Engineer: How can a nanobody grip a site where oily helical side chains lie beside acidic loops? That is the problem posed by this 3'-5' exonuclease from Sphingobium.

The target sequence is: MILDIATRIEVPKRGGAERQYRSPVRSLVCEGIVAVAMLEFEVDQEGFCSNFSLESMDRRMAGESAVVVKAERKLAALLKNEGALIMHHGRRDLAALRLAALRHFHFSIGGAVNWLIDDQGGYFDLVTMLASGTGEEDEFRDLVARFGGGLKSPQTLPVGPVRRERVTAEVNVVQAMMVYLHLLAEIRRSFQPLSHGMMALTDFISSRSSSSPHLIQLLETEVFKTFDTIPF

The starting nanobody, numbered sequentially rather than by an antibody scheme, is: QVQLVESGGGLVQAGGSLRLSCTASGRGASSYSMAWFRQAPGKEREFLATVGPSGKSAYYMDSVKGRFTISRDKGKNTVYLQMDSLKPEDTAVYYCTARNYGIIPLSYWGQGTQVTVSS

The two are predicted to dock like this:
């Protein structure tokens, strides 16, 4: 599963000087969960990916608490099924999710996130693996662009900022999937996992044209065009 | 090439306790997460608990939380499952697993150990 968590700094109104406080602990406490996107798929030992599903939620749909619960339940199900977690901003996003669970008193369902943070046996970060940088969002965008998956002129939906974050998170997990497919090809020393996975991902995006119309623009990127014309 | 050797299964009365152990050996075994599963006759395998390579934290299924404790001896690459307040419903074959959560997940399974809880 590929997970992206959209966050926003939630600055208290009292004490404007507190907004400039640079403690790592205070910075994490100020971040609120806006949206999550989760791309699930299966991968076999040959590196062939199938059975794509995409779920997302933003805090305008049902509040921050419901977004946290949805992410936590998906992480718990992933661990029960021995699934792997892939992120591109994992350390920050999981920490924000953990703090949000504490703010909402989700003590009984926070165990999966706690395990992932405290003992990192269950996930890896694409930016940390493939880039020498800090795991900043710009490094992920540069990584996506290097594989030909960058949006040159991204269409913005006429929607509020919260829904825009959910839409962006959905784009991010699909772009992360494209990066992951290149890793599978490298590991297998074969073009076939990449070719097969990109075709399956193209079919998946096309099947969601009504529910996720913003994903259709990805089909016009260099990488997706390259694999749209390749036969088996 | 991780090998798993399970021990500590047997017959126990309801309300009793049992401790399972599993030793992982082979290249990279210390970097794997370890878990316990069980399978009762005619049922699907059920995840119980996992602990990461550091042994620092564990995750439990709700059905066993508070009765079962997973722990790891990092120096010995040995995982333990302490089972307390055992019920007849806990009767199953218990499996130890070792898994990486890398780019392509790899999973190794023990042969299983029988636990029987009599009323």
């Amino acid at each position: 599963m590929i997970l992206d968590i959209a966050t926003r700094i939630e600055v208290p109104k009292r004490g404007g000087a507190e907004r400039q406080y640079r403690s790592p602990v205070r910075s994490l406490v100020c971040e609120g969960i806006v949206a999550v996107a989760m791309l699930e798929f299966e991968v076999d030992q040959e590196g062939f990916c199938s059975n794509f599903s995409l779920e997302s939620m933003d805090r305008r749909m049902a509040g921050e608490s419901a977004v946290v619960v949805k992410a936590e339940r998906k992480l718990a199900a992933l661990l029960k099924n021995e699934g792997a977690l892939i992120m591109h901003h994992g350390r920050r996003d999981l920490a924000a999710l953990r703090l949000a669970a504490l703010r909402h008193f989700h003590f009984s369902i926070g165990g999966a996130v706690n395990w992932l943070i405290d003992d990192q046996g269950g996930y890896f970060d694409l930016v940390t693996m493939l880039a020498s940088g800090t795991g900043e969002e710009d490094e992920f965008r540069d990584l996506v662009a290097r594989f030909g998956g960058g949006l040159k002129s991204p269409q913005t939906l006429p929607v509020g900022p919260v829904r825009r974050e959910r839409v962006t998170a959905e784009v991010n997990v699909v772009q992360a999937m494209m990066v992951y497919l290149h890793l599978l090809a490298e590991i297998r020393r074969s073009f076939q996992p990449l070719s097969h996975g990109m075709m399956a991902l193209t079919d998946f995006i096309s099947s969601r044209s009504s529910s996720s119309p913003h994903l259709i623009q990805l089909l016009e990127t260099e990488v997706f065009k390259t694999f749209d014309t390749i036969p088996f | 090439q991780v090998q798993l050797v399970e021990s500590g299964g047997g017959l126990v009365q309801a309300g009793g306790s049992l401790r399972l152990s599993c030793t992982a050996s082979g290249r990279g075994a210390s970097s794997y997460s370890m878990a316990w599963f069980r399978q009762a006759p005619g049922k699907e395998r059920e995840f119980l608990a996992t602990v990461g390579p550091s042994g620092k934290s564990a995750y439990y299924m709700d059905s066993v939380k508070g009765r079962f404790t997973i722990s790891r001896d990092k120096g010995k690459n040995t995982v333990y499952l302490q089972m307390d307040s055992l019920k007849p419903e806990d009767t199953a074959v218990y499996y130890c697993t070792a898994r990486n959560y890398g780019i392509i997940p790899l999973s190794y399974w023990g042969q299983g150990t029988q636990v029987t809880v009599s009323s």

Analyst: Every structure and binding effect here, however plausible, is computed rather than measured.

Engineer: In the binder's CDR3, Tyr101 rests on target Trp115, Gly121 and Gly122, and Pro105 on Ala84. Will the target be bound less tightly after Y101F/P105Y?

Analyst: Yes, less tightly, by prediction. Phe101 trades Trp115 for Tyr123. Tyr105 hydrogen-bonds to the Glu82 backbone, while binder Arg99 loses its bond there. Replacing the rigid proline may reshape the loop, but neither mutation is isolated.

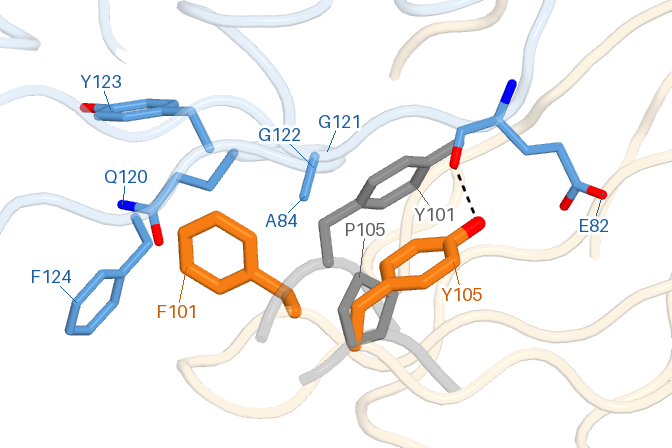
Y101F/P105Y near target Glu82, Ala84 and Gly122, with old side chains gray, new ones orange and target residues blue. Here and below, any dashes link polar atoms that lie close in one sampled model; the description keeps to bonds found in a majority of the models.

Engineer: In CDR2, Gly55 grazes target Asp119, and Lys56 grazes Asp118 and Asp119. Does G55H/K56V tend to improve or spoil binding?

Analyst: Neither, in the predictions. His55 finds no lasting contact and Val56 only brushes Asp118, so both positions seem peripheral.

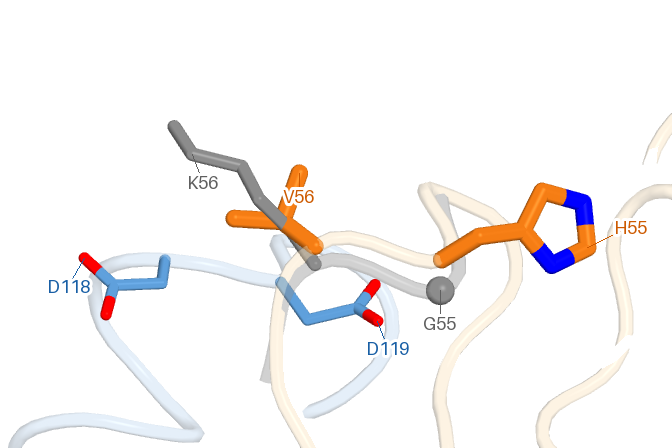
G55H/K56V beside target Asp118 and Asp119.

Engineer: CDR1's Ser33 touches target Trp115, and CDR3's Ile104 lies against Leu184 and Arg188. Would S33D/I104R change binding?

Analyst: Yes, it is predicted to be far weaker, with no reliable placement of the binder. Both mutations put charge against largely nonpolar surfaces, and either could be responsible.

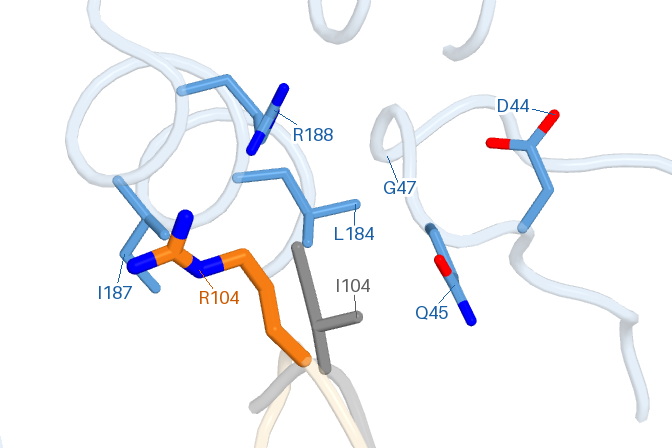
I104R overlaid on the parent pose, near target Leu184, Ile187 and Arg188.

Engineer: Returning to Ser33 and Tyr101, which both touch target Trp115, will binding be looser after S33N/Y101F?

Analyst: No, about equally tight in the model. Asn33 adds a hydrogen bond to the Gly121 backbone, and Phe101 also reaches Gly83 and Ala84. The tyrosine hydroxyl seems dispensable, although the two mutations could offset each other.

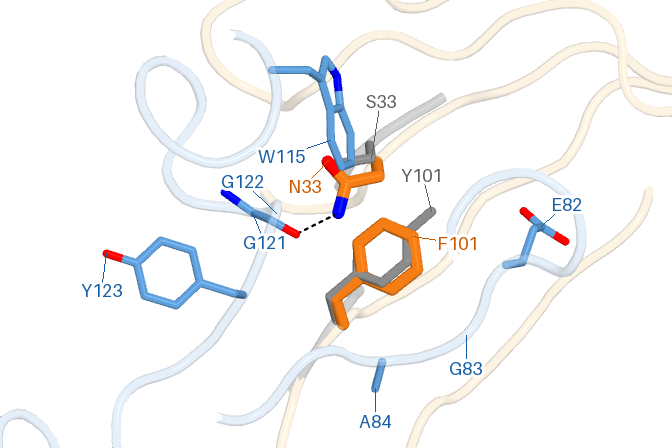
S33N/Y101F around target Trp115, Gly121 and Gly122.

Engineer: The backbone of CDR2's Gly52 hydrogen-bonds to target Asp119. Does G52W help or hurt?

Analyst: It hurts predicted binding. Trp52 lies against Trp115, Asp119, Gly121 and Gly122 and bonds to the Trp115 backbone, but binder Ser33 and Tyr101 lose contacts. The large ring probably displaces its neighbors.

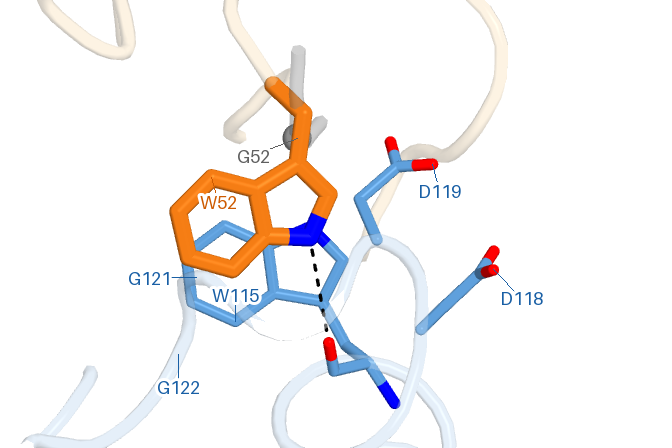
G52W near target Trp115, Asp119 and Gly121.

Engineer: Nearby, Ser57 makes a backbone hydrogen bond with target Trp115. Would S57R bind any differently from the parent sequence?

Analyst: Essentially no differently, as modelled. Arg57 forms a salt bridge with Asp118, but the Trp115 bond goes, as does binder Arg99's bridge to Glu82. Gains and losses may cancel.

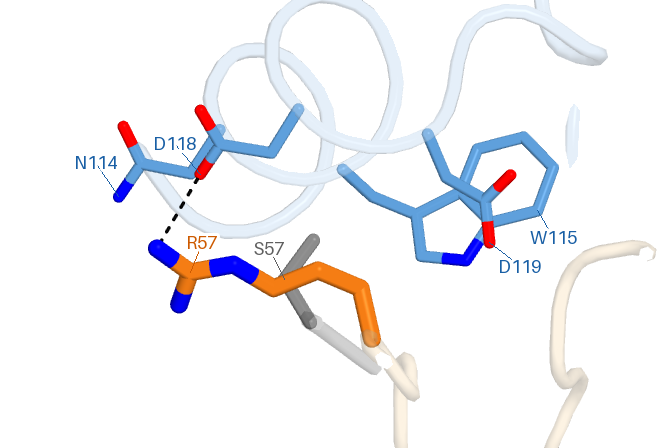
S57R near target Trp115, Asp118 and Asp119.

Engineer: CDR3's Ile103 nestles among target Phe124, Met129, Tyr180, Leu183 and Ile187, with a backbone bond to Tyr180. Leu106 has no stable contact. Will I103V/L106E loosen binding?

Analyst: No, binding is predicted to tighten, and this becomes the parent sequence. Val103 keeps the bond and exchanges Met129 for Leu184, while Glu106 merely brushes Gln45. Binder Ile104 now touches Gln45, and Pro105's backbone bonds to it. The loop may seat better, though the credit cannot be divided.

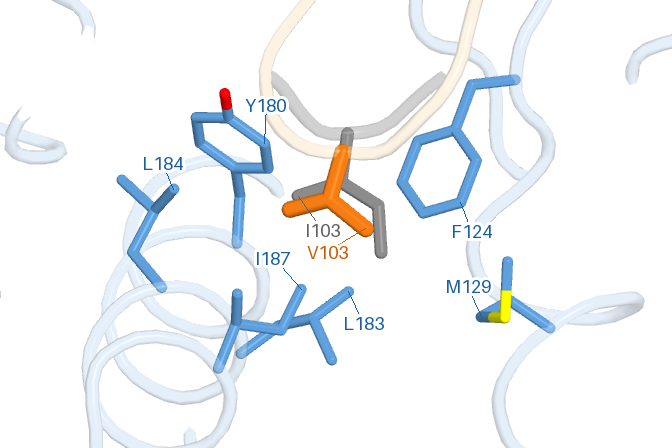
I103V among target Phe124, Tyr180, Leu183 and Leu184.

Engineer: CDR2's Tyr59 covers target Leu79, Gly111, Ala112 and Trp115, while Ile104 meets Gln45, Leu184 and Arg188. Does Y59K/I104K improve or spoil binding?

Analyst: It spoils predicted binding severely, leaving no credible docked arrangement. Charges at two hydrophobic contacts are probably costly to strip of water, and Arg188 may repel Lys104. Either mutation might suffice.

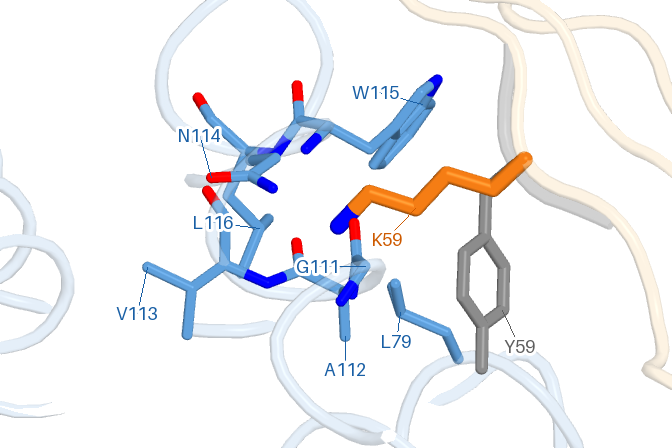
Y59K overlaid on the parent pose, near target Leu79, Ala112 and Trp115.

Engineer: Tyr101 now sits against target Ala84, Gly121 and Gly122. Would Y101V make a difference?

Analyst: Essentially none to predicted binding, so it is not kept. Val101 leaves Ala84 and reaches Tyr123, suggesting that this loop surface needs no aromatic partner.

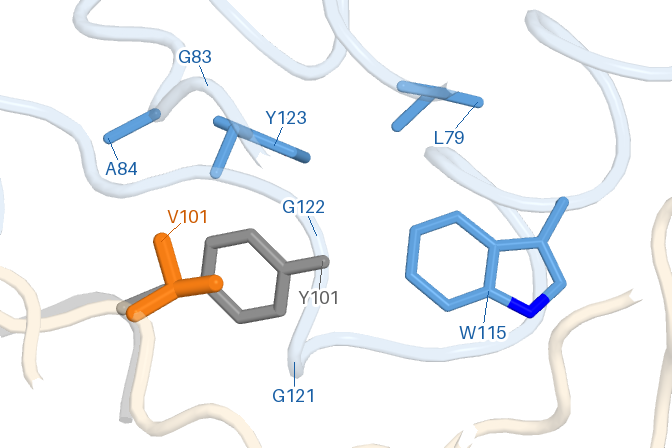
Y101V near target Ala84, Gly121, Gly122 and Tyr123.

Engineer: CDR2's Ser54 hydrogen-bonds to target Asp119. Will the grip weaken after S54T?

Analyst: No, it is expected to stay about level. Thr54 retains the bond and adds packing and a backbone bond, while binder Pro105 leaves Ala84. Either hydroxyl side chain apparently suits this carboxylate.

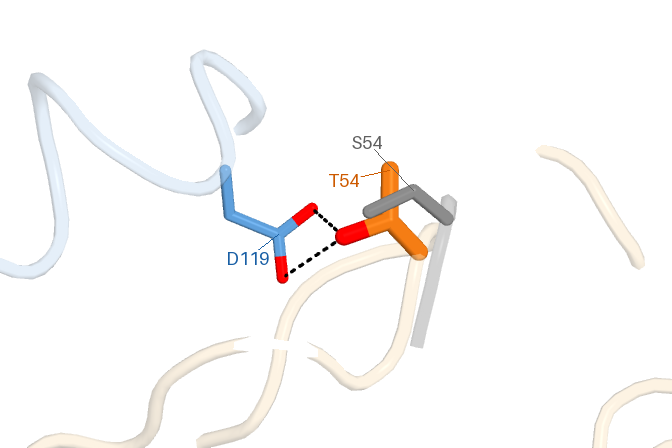
S54T beside target Asp119.

Engineer: Back at Gly52, with its backbone bond to target Asp119, is G52D helpful or harmful?

Analyst: Harmful, the predictions say. Asp52 touches only Gln120, and both this position and binder Ser54 lose their bonds to Asp119. Like charges probably repel, and the tryptophan result suggests space is short too.

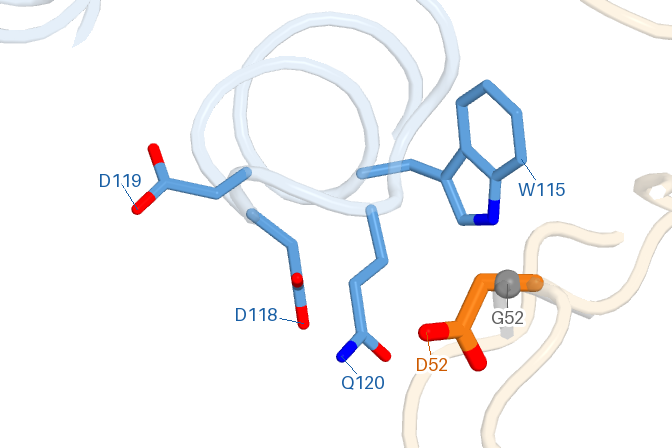
G52D near target Asp118, Asp119 and Gln120.

Engineer: Ser33 now only skims target Trp115 and Gly121. Would S33V alter binding?

Analyst: Yes, predicted binding is stronger, and the parent sequence takes Val33. It packs against both residues, probably offering the indole ring a better nonpolar partner. That apparently outweighs losing binder Tyr101's contact with Gly121 and Ser107's bond to Glu82.

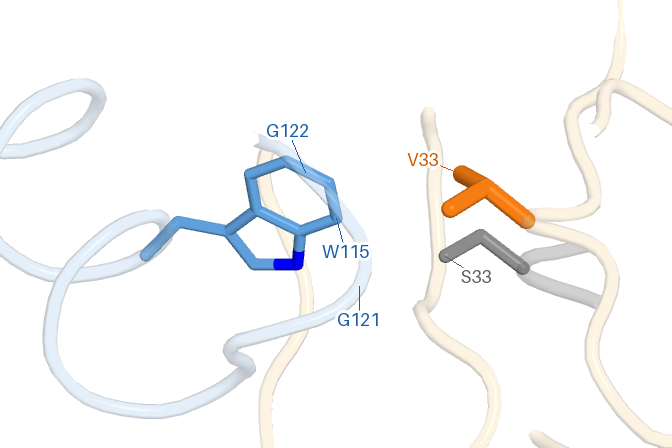
S33V beside target Trp115 and Gly121.

Engineer: Val103 lies among target Phe124, Tyr180, Leu183, Leu184 and Ile187. Will the target be held less tightly after V103F?

Analyst: Yes, far less tightly, by prediction. Phe103 keeps the backbone bond to Tyr180 and swaps Leu184 for Met129, while binder Pro105 loses its Gln45 bond. Isoleucine makes the same pocket contacts, so these alone cannot explain the drop. The ring may be too bulky.

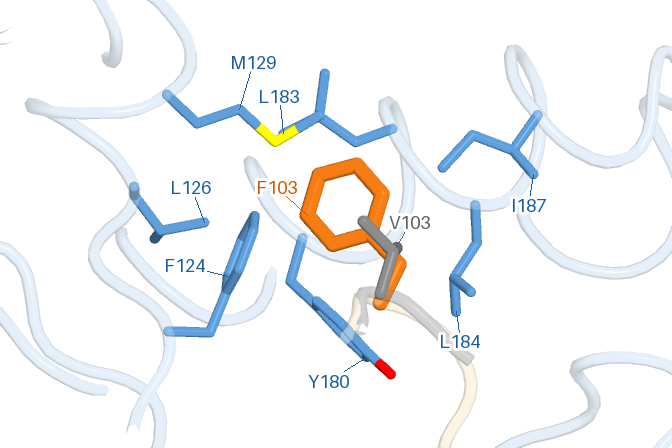
V103F among target Phe124, Met129, Tyr180 and Leu184.

Engineer: Tyr59 still covers target Leu79, Gly111, Ala112 and Trp115. Does Y59F improve or spoil binding?

Analyst: It seems to do neither in the model. Phe59 keeps those contacts and adds Ala76, so the ring probably matters more than the hydroxyl.

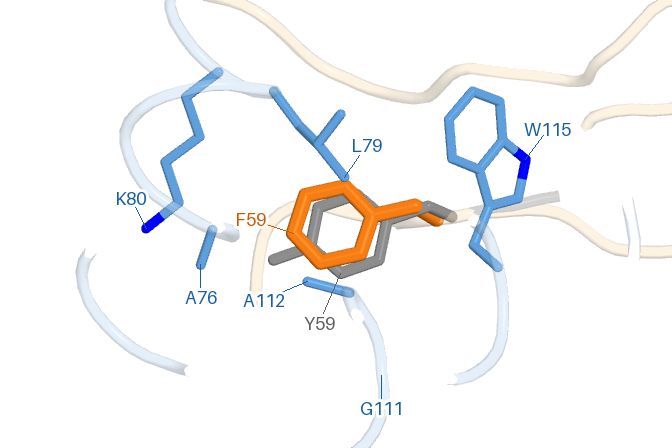
Y59F near target Ala76, Leu79 and Trp115.

Engineer: Would Y59W, replacing that same tyrosine, bind any differently?

Analyst: No, computed binding is essentially unchanged. Trp59 extends to target Ala76 and Lys80, and binder Ser107 regains its Glu82 bond. This patch seems to accept a larger ring without rewarding it.

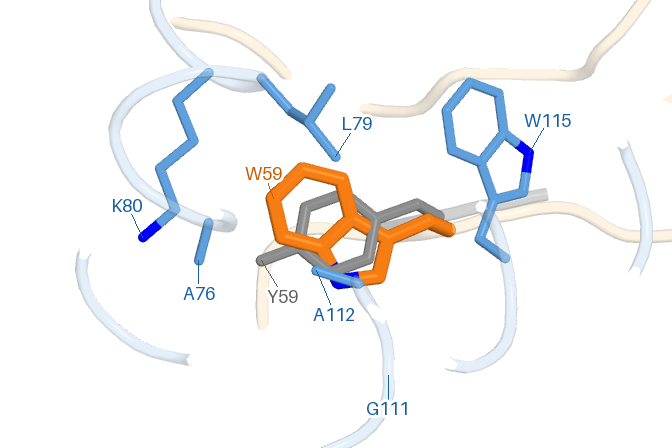
Y59W near target Leu79, Lys80 and Trp115.

Engineer: With Val33 present, Tyr101 touches target Glu82, Gly83, Ala84 and Gly122. Will Y101V weaken binding in this setting?

Analyst: No, it is predicted to strengthen it, and it joins the parent sequence. Val101 lies against Gly122, Tyr123 and Phe124, although binder Arg99 loses its bond to the Glu82 backbone. This mutation was neutral alongside Ser33, so Val33 may help it settle toward the target's aromatic residues.

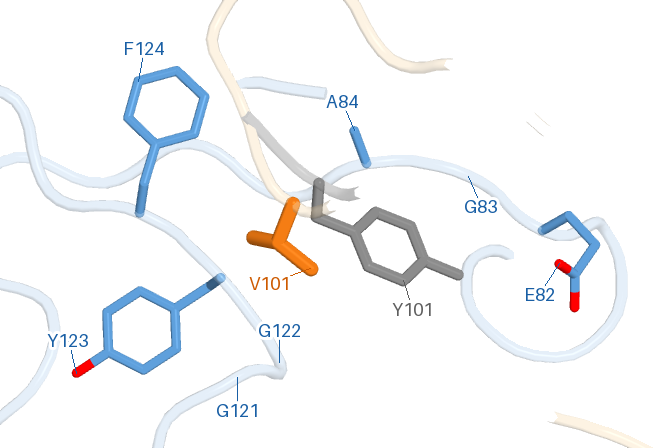
Y101V near target Gly122, Tyr123 and Phe124.

Engineer: CDR2's Thr50 touches target Trp115, and CDR3's Arg99 forms a salt bridge with Glu82. Does T50I/R99K help or hurt?

Analyst: Neither, as predicted, so the parent sequence stands. Ile50 stays on Trp115. Lys99 still touches Glu82 but trades the bridge for a bond to the Gly83 backbone, suggesting that the bridge is replaceable.

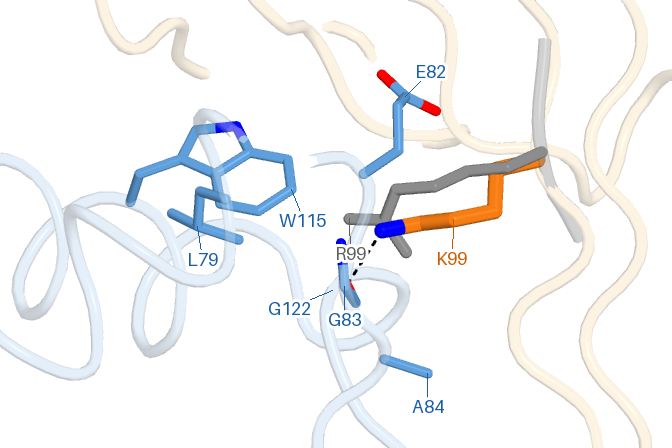
T50I/R99K near target Glu82, Gly83 and Trp115.

Engineer: Which design is best overall?

Analyst: The one carrying S33V/Y101V/I103V/L106E, which is predicted to bind far better than the start, with a confidently modelled interface.

Its sequence is: QVQLVESGGGLVQAGGSLRLSCTASGRGASSYVMAWFRQAPGKEREFLATVGPSGKSAYYMDSVKGRFTISRDKGKNTVYLQMDSLKPEDTAVYYCTARNVGVIPESYWGQGTQVTVSS

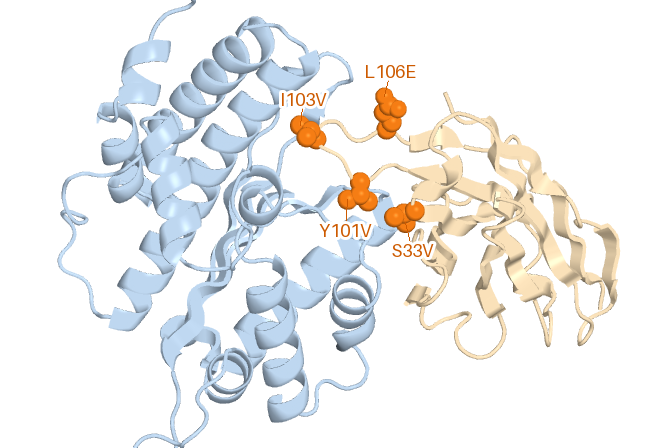
The final complex, with the target pale blue, the binder pale orange and mutated side chains as orange spheres.

Engineer: What does this target want from a binder?

Analyst: The predictions favor compact hydrophobic side chains: valine at binder position 33 against target Trp115, valine at 101 by Tyr123 and Phe124 once Val33 is present, and valine at 103 in the Tyr180 pocket, a choice favored together with Glu106. They support retaining Ile104 against Leu184 and Arg188, Pro105 by Gln45, and an aromatic ring at 59 over Leu79 and Trp115.

For the acidic residues, they favor glycine at 52 and a hydroxyl at 54 beside Asp119, with arginine or lysine tolerated at 99 by Glu82. They argue against bulk at 52 or 103, an acid at 52, and charges at the nonpolar contacts of 33, 59 and 104, although those charges appear only in pairs. Extra contacts alone do not reliably improve predicted binding.